Editing a minibinder against mouse prolactin-inducible protein homolog

The target was the prolactin-inducible protein homolog of Mus musculus.

Target sequence: QDDENVRKPLLIEIDVPSTAQENQEITVQVTVETQYRECMVIKAYLVSNEPMEGAFNYVQTRCLCNDHPIRFFWDIIITRTVTFATVIDIVREKNICPNDMAVVPITANRYYTYNTVRMN

Its binding site lay across several beta strands and their adjoining loops, a surface that mixed exposed backbone with aromatic, aliphatic and charged side chains. The binder had 90 residues.

Starting binder: MQKNVLEIPVKENPDGTITVEVDELSPKKLTEEELKEKLKIAYEIYKKDYPDEPEKVMEIVLAVYEAYRKAGKLDFEPQGEPFVKGLGLN

Predicted complex (target, then binder):
Amino acid sequence: QDDENVRKPLLIEIDVPSTAQENQEITVQVTVETQYRECMVIKAYLVSNEPMEGAFNYVQTRCLCNDHPIRFFWDIIITRTVTFATVIDIVREKNICPNDMAVVPITANRYYTYNTVRMN
Amino acid sequence: MQKNVLEIPVKENPDGTITVEVDELSPKKLTEEELKEKLKIAYEIYKKDYPDEPEKVMEIVLAVYEAYRKAGKLDFEPQGEPFVKGLGLN
Repeated sequence: QDDENVRKPLLIEIDVPSTAQENQEITVQVTVETQYRECMVIKAYLVSNEPMEGAFNYVQTRCLCNDHPIRFFWDIIITRTVTFATVIDIVREKNICPNDMAVVPITANRYYTYNTVRMN
Repeated sequence: MQKNVLEIPVKENPDGTITVEVDELSPKKLTEEELKEKLKIAYEIYKKDYPDEPEKVMEIVLAVYEAYRKAGKLDFEPQGEPFVKGLGLN
């Protein structure tokens, strides 16, 4: 129990250009690694308060285990300077991890961070 | 290239309240405009979770705002709840 109450945040690295030309397609790459021994079902998606274009408007659901990190990719077409959040939710969902062996930590079950891509 | 480690872990408690933590290692203070943008995006995130509960979503956005303020991450003088309501989100 004490281990589940100790903060073990997901390690999230986001790789995205800081600038782009008008109509340039850029890729948002997110790498997620867990510090827990148990697996987790995670959902990853992008959110903005402005419309965005490209192959990005979908939720990706994966089984995250401690044996290797998971990468997510989205493509955004830059038509204006945009700020967006990358969101990682830890959820209860069946048929994602083998034998449904997954946990949801008592602490921190949603992570998000912001990035801005400036149109030059 | 931009590379981030986790900025805001968020927990929804069993009683429906939200706990928000701001990463103390983030070096940059936010301008008023940057905070407005972040709060508008937070609103969009939680509106998806609670589409029929606008007061709950606004309470969450206020909690996110208070987390930034209490962590000393703002470069302007905060106005508290009037600032959040002034965003015109609902």

The binder's N-terminal loop lay beside target I14 to S18, and its first strand ran along target I106 to Y112. Its first helix crossed target V47, T83, F84, V87, R110 and Y114. All structures and binding effects described here came from computer models, and none was measured. Each mutant was compared with the baseline, the best design up to that point, and its edits were carried forward only if it became the new baseline.

1. The first mutant was E7Q/P9A/K73L. In the binder's first strand, E7 had grazed target Y112 to Y114 and P9 had rested on target Y111, while binder K73 had no lasting contact. The modelled interaction got stronger, and this mutant became the baseline. Binder Q7 still touched the target only lightly, and A9 stayed against target Y111. Replacing proline restores a backbone NH and may have suited strand pairing, although no edit was tested alone.

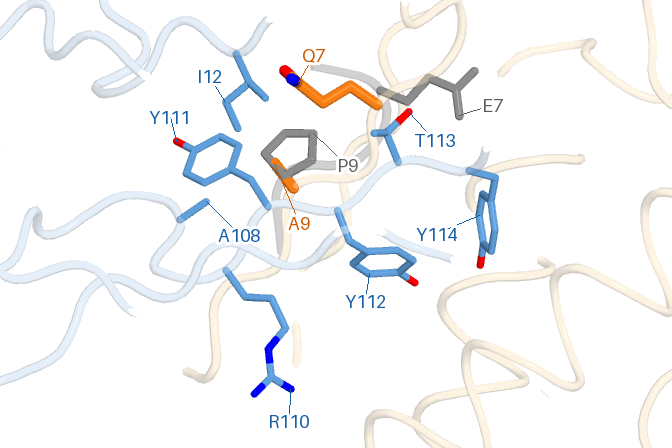
Binder edits E7Q/P9A near target Y111 to Y114, with old side chains in gray, new ones in orange and target residues in blue. Dashes in these pictures mark polar contacts in a single prediction; only those that persist from model to model count as bonds in the text.

2. In M1N/A63K/Y68K, binder M1 had lain against target D15, V16 and P17. In the binder's second helix, A63 had no steady partner and Y68 skimmed target Y114. The modelled interaction was about unchanged, and the baseline stood. Binder N1 hydrogen-bonded to target D15 and kept the other neighbours, while binder K3 gained a salt bridge to that aspartate. These polar links may have done little more than replace bonds to water.

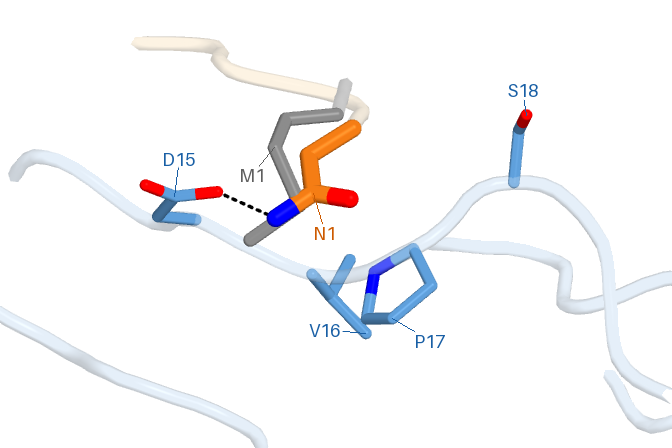
Binder edit M1N beside target D15, V16, P17 and S18.

3. L6I/V10I/V20I placed isoleucines in the binder's strands. Binder L6 had made a backbone hydrogen bond to target T113, binder V10 had paired with the backbone of target N109 and R110, and binder V20 had no regular contact. No clear change in the modelled interaction followed, so the edits were dropped. Binder I6 now met target K8 and Y111, and binder I10 kept the pairing while reaching target Y112. Position 10 probably worked mainly through its backbone.

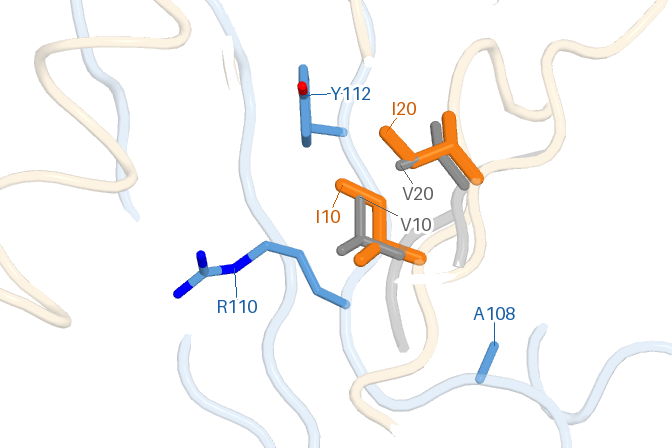
Binder edits V10I/V20I, shown with target A108, R110 and Y112.

4. The next mutant was K3W/I8L/D23W/Y46D. Binder K3 had brushed target E13 and I14, and binder I8 had met target Y112 through both backbone and side chain. Binder D23 had formed a salt bridge with target K8, and binder Y46 had leaned on target R110. The modelled interaction became far weaker, and the mutant was discarded. It could not be placed reliably on the target, so neither its contacts nor the edit responsible could be identified.

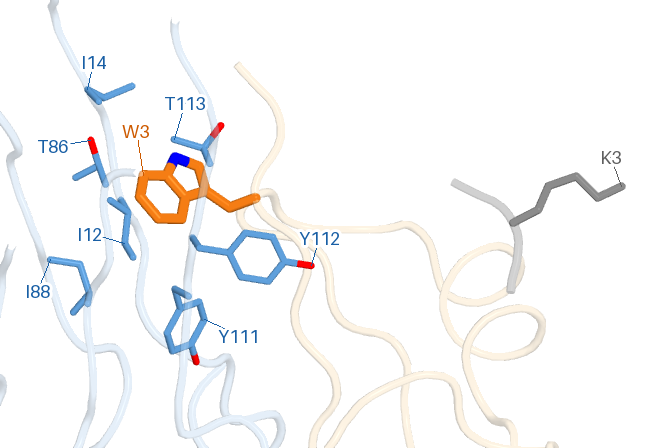
Binder edit K3W, with the old binder laid onto the new pose, near target I12, I14 and Y111 to T113.

5. In M1R/N4T/I41H, binder M1 had touched target D15 to P17, and binder N4 target I14 and T113. Binder I41 had nestled among target V47, S48, N49, T83, F84 and Y114. The result was a far weaker modelled interaction, and the baseline stayed. Binder R1 and T4 both found polar partners. Binder H41 hydrogen-bonded to the backbone of target T83 but lost target V47 and N49. A polar ring probably fitted this largely nonpolar seat poorly, though the loop edits may have shared the cost.

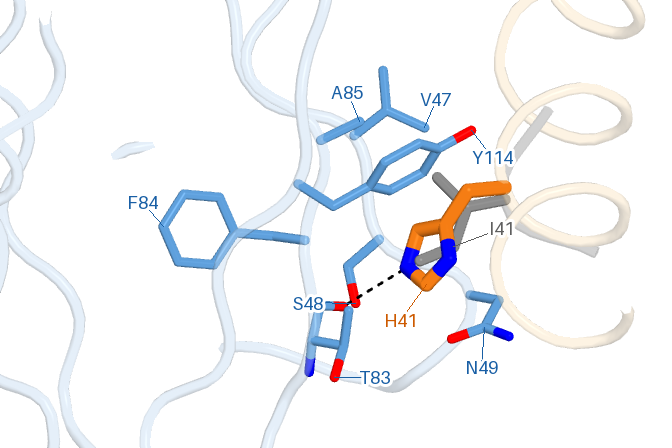
Binder edit I41H among target V47, S48, N49, T83, F84 and Y114.

6. I8Y/K38V/I45Y/D49T spanned strand and helix. Binder I8 and K38 had engaged target Y112 and Y114 respectively. Binder I45 had covered target V47, V87, R110 and Y112, and binder D49 had formed a salt bridge with target R110. The modelled interaction weakened greatly, and nothing was kept. Both new tyrosines made hydrogen bonds, but the one at binder position 45 lost the target valines, and binder T49 could not sustain the salt bridge. The added bonds apparently did not repay the lost packing and charge pairing.

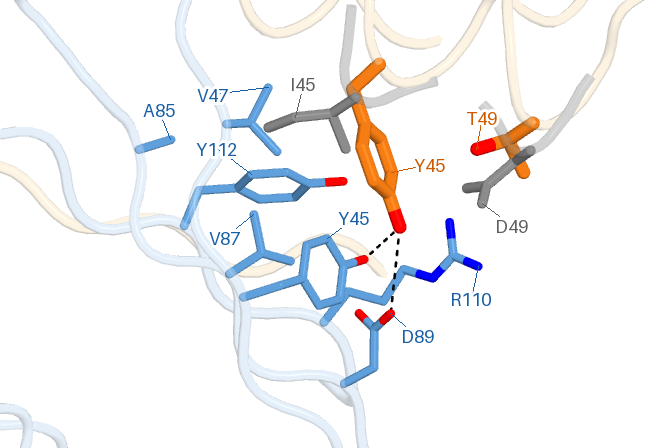
Binder edits I45Y/D49T facing target Y45, V47, V87, D89, R110 and Y112.

7. Of the binder residues changed in T19I/E37I/E53N/G86S, only E37 had steady contacts. It had hydrogen-bonded to target T83 while lying close to the like charge of target E50. This mutant strengthened the modelled interaction and became the baseline. Binder I37 lay against target N49 and T83, and the other new residues stayed off the interface. Exchanging charge repulsion for packing was a plausible cause, although E37I was not isolated.

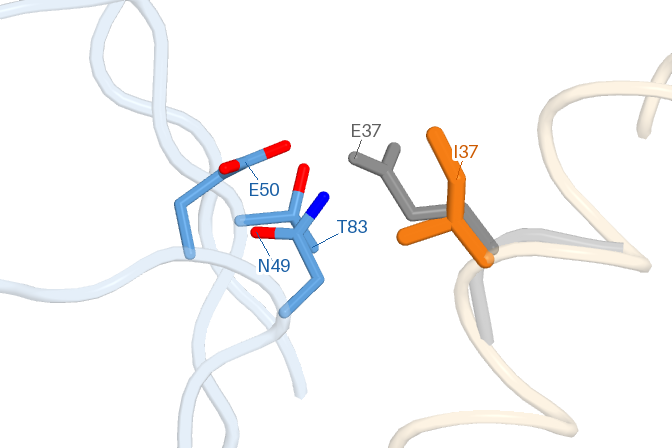
Binder edit E37I beside target N49, E50 and T83.

8. Before L6I/V10I/K38L, binder L6 had lightly touched target Y112 and T113, and binder V10 had paired with target R110. Binder K38 had lain along target Y114, with a backbone hydrogen bond to it. The modelled interaction got weaker, leaving the baseline in place. Binder I6 and L38 both touched target Y114, but that hydrogen bond was gone. Since L6I and V10I had been tolerated on an earlier baseline, suspicion fell on K38L.

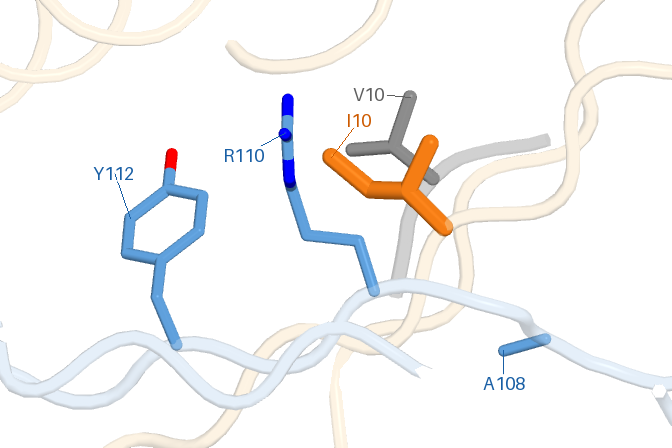
Binder edit V10I near target A108, R110 and Y112.

9. In Q2S/L6T/K11I, binder Q2 had paired with target V16 and hydrogen-bonded to target N115 and the backbone of target P17 and T116. Binder L6 had only glancing contacts, and binder K11 had lain along target I106 to A108. A weaker modelled interaction resulted, and the edits were dropped. Binder S2 kept only the backbone pairing, binder T6 bonded to target T113, and binder I11 touched only target T107. Serine was probably too short to span glutamine's network, though the losses at position 11 may also have mattered.

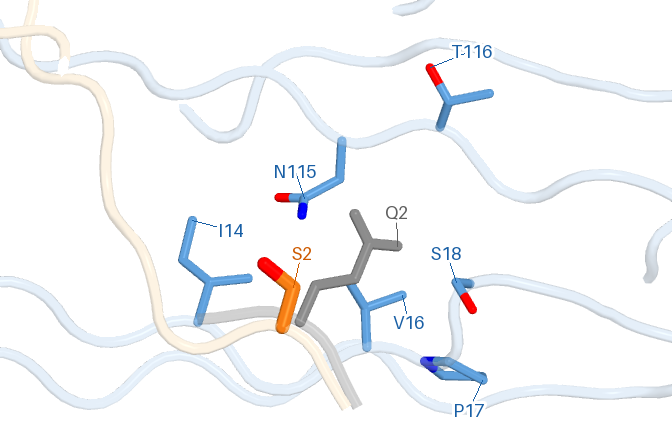
Binder edit Q2S among target V16, P17, S18, N115 and T116.

10. Q7D/I8T/V10I altered the binder's first strand, where Q7 had touched target T113. Binder I8 had lain against target Y112 and Y114, and binder V10 had paired with target R110. The modelled interaction weakened, and the baseline held. Backbone pairing survived and binder D7 gained a hydrogen bond to the backbone of target Y114, but binder T8 no longer reached that tyrosine. The smaller, more polar threonine may have covered the aromatic surface less well.

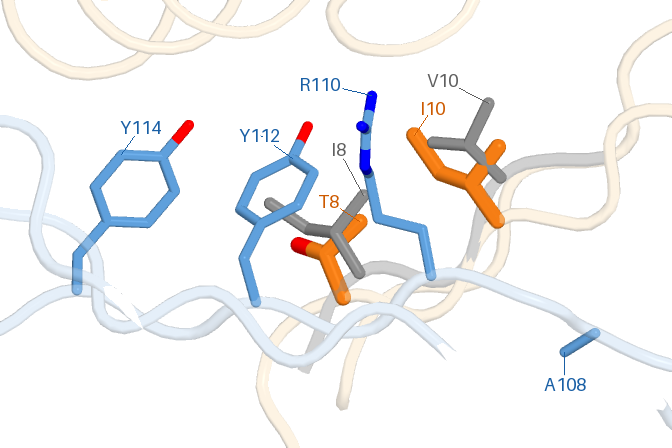
Binder edits I8T/V10I along target R110, Y112 and Y114.

11. K38F/D49Y/Y68L replaced binder K38, which had rested on target Y114, binder D49, the salt-bridge partner of target R110, and binder Y68, which had grazed target Y114. The modelled interaction stayed about level, and the mutant was not adopted. Binder F38 kept the backbone hydrogen bond and added contact with target T83. Binder Y49 lay against target R110 and hydrogen-bonded to target Y45 and D89, perhaps offsetting the lost salt bridge. A positive charge at binder position 38 appeared dispensable.

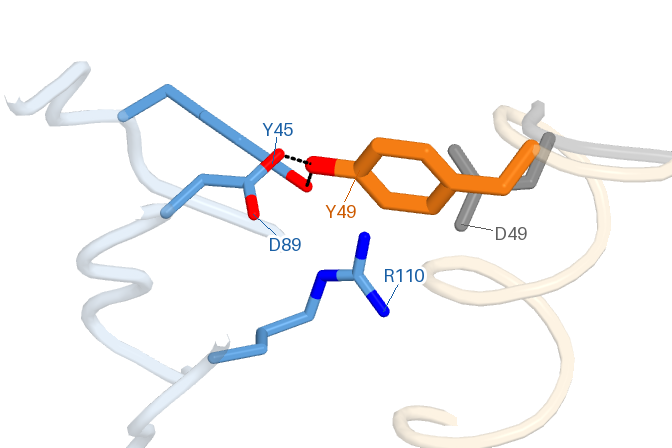
Binder edit D49Y with target Y45, D89 and R110.

12. Y50K/Y68I/Q79P involved binder Y50 and Q79, loop residues without lasting target contact, and binder Y68, at the fringe of target Y114. The modelled interaction grew stronger, making this the baseline. None of the new residues held a contact, so the gain had no direct explanation. Elsewhere, binder L6 now paired with the backbone of target Y114 and rested against it, which suggested an indirect adjustment of the strand.

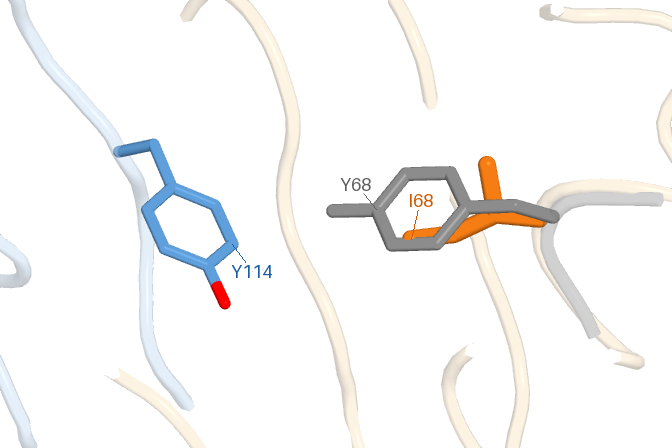
Binder edit Y68I near target Y114.

13. In V10I/K11E/K38L, binder V10 had paired with target N109 and R110, binder K11 had covered target I106 to A108, and binder K38 had engaged target Y114. The modelled interaction came out weaker, and the edits were set aside. Binder I10 and L38 preserved the old contacts, but binder E11 touched only target T107, and binder Q2 and L6 lost backbone pairing. Because L38 kept its hydrogen bond here, loss of that bond could not be a general explanation for the leucine mutants.

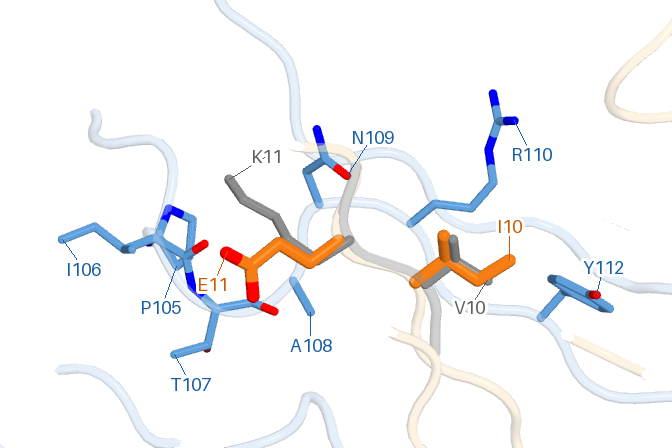
Binder edits V10I/K11E along target P105 to R110 and Y112.

14. Q2Y/K3D/I37Q changed binder Q2, with its hydrogen bonds to target V16, P17, N115 and T116, and binder K3, which had only skimmed the target. Binder I37 had rested on target N49 and T83. This mutant weakened the modelled interaction and was dropped. Binder Y2 found no steady partner, and binder M1 lost its contacts too. Binder D3 formed a salt bridge with target R118 and binder Q37 bonded to target E50 and T83, but these apparently did not compensate for the released terminus.

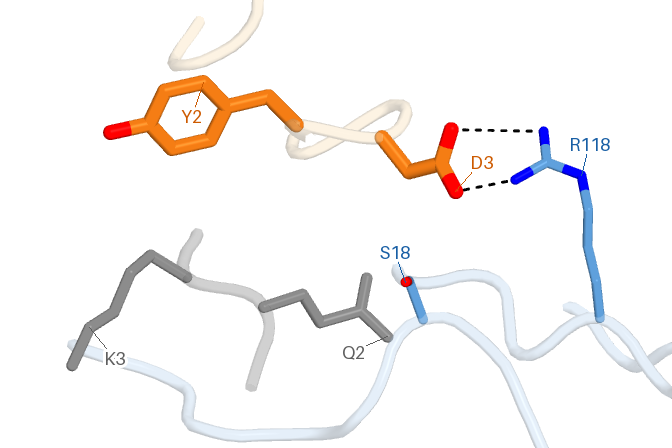
Binder edits Q2Y/K3D, with the old binder laid onto the new pose, near target S18 and R118.

15. In K3V/L6I/K11E/K38R, binder K3 had been marginal, binder L6 and K38 had both engaged target Y114, and binder K11 had covered target I106 to A108. The modelled interaction was essentially unaltered, and the baseline remained. Binder I6 kept its backbone pairing, binder R38 reproduced lysine's contacts, and binder E11 touched target T107 and A108. Arginine's long chain seemed an adequate substitute, and glutamate at position 11 was tolerated in this company. Binder M1 lost its contacts without evident net cost.

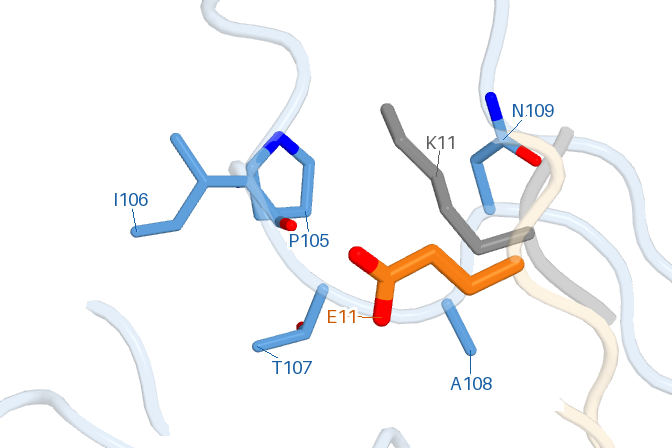
Binder edit K11E beside target P105 to N109.

16. V10I/K11E/K38L/F76Y combined the edits of mutant 13, at residues facing target I106 to R110 and Y114, with one at binder F76, which had no steady contact. The modelled interaction was far weaker than the baseline's, and the mutant was discarded. Binder I10 lost its pairing with target N109, binder E11 touched only target T107, and binder L6 lost its hold on target Y114. Comparison with mutant 13 implicated F76Y in the extra loss. Binder Y76 stayed off the interface, so its hydroxyl may have disturbed the binder's own fold.

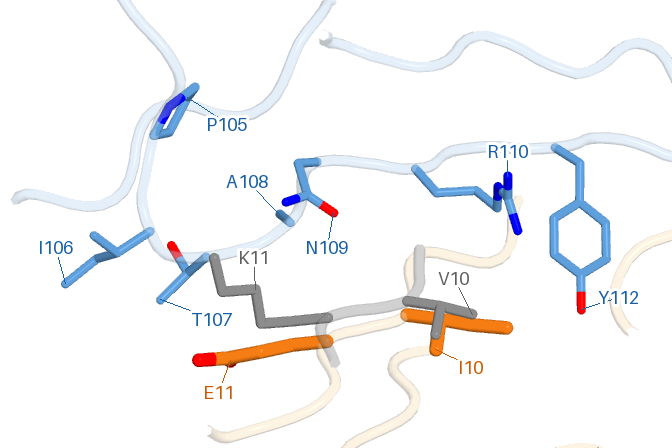
Binder edits V10I/K11E, shown with target P105 to R110 and Y112.

The best design overall was mutant 12, which carried E7Q/P9A/T19I/E37I/Y50K/E53N/Y68I/K73L/Q79P/G86S. Its modelled interaction was far stronger than the starting binder's, and its interface was predicted with confidence.

Final binder: MQKNVLQIAVKENPDGTIIVEVDELSPKKLTEEELKIKLKIAYEIYKKDKPDNPEKVMEIVLAVYEAIRKAGLLDFEPPGEPFVKSLGLN

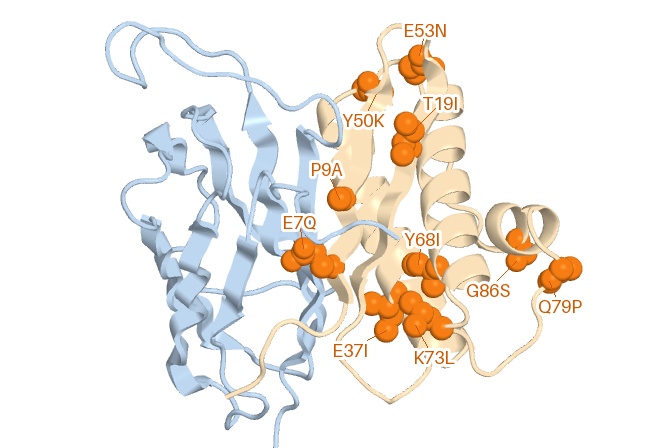
The whole final complex, with the target in pale blue, the binder in pale orange and side chains that differ from the start as orange spheres.

The predictions favored a binder strand whose positions 6, 8 and 10 paired with the backbone of target Y114, Y112 and N109 to R110, with isoleucine at 8 and alanine at 9 against the target's tyrosines. They also favored glutamine at binder position 2, long and polar enough to link the target's V16 and N115 segments. On the binder helix, the preferred face had aliphatic I37, I41 and I45 over the patch around target V47, T83, F84 and V87. Binder Y46 and D49 met target R110, with tyrosine a tolerated alternative at 49. At binder position 38, lysine, arginine and phenylalanine were all compatible with target Y114, whereas leucine and valine appeared only in mutants predicted to bind more weakly.

The predictions argued against an acid near target E50, polar rings at binder positions 41 and 45, and replacing binder Q2 or I8, although these lessons all came from grouped edits. Extra hydrogen bonds and salt bridges did not reliably strengthen the modelled interaction, and edits away from the interface could move it in either direction.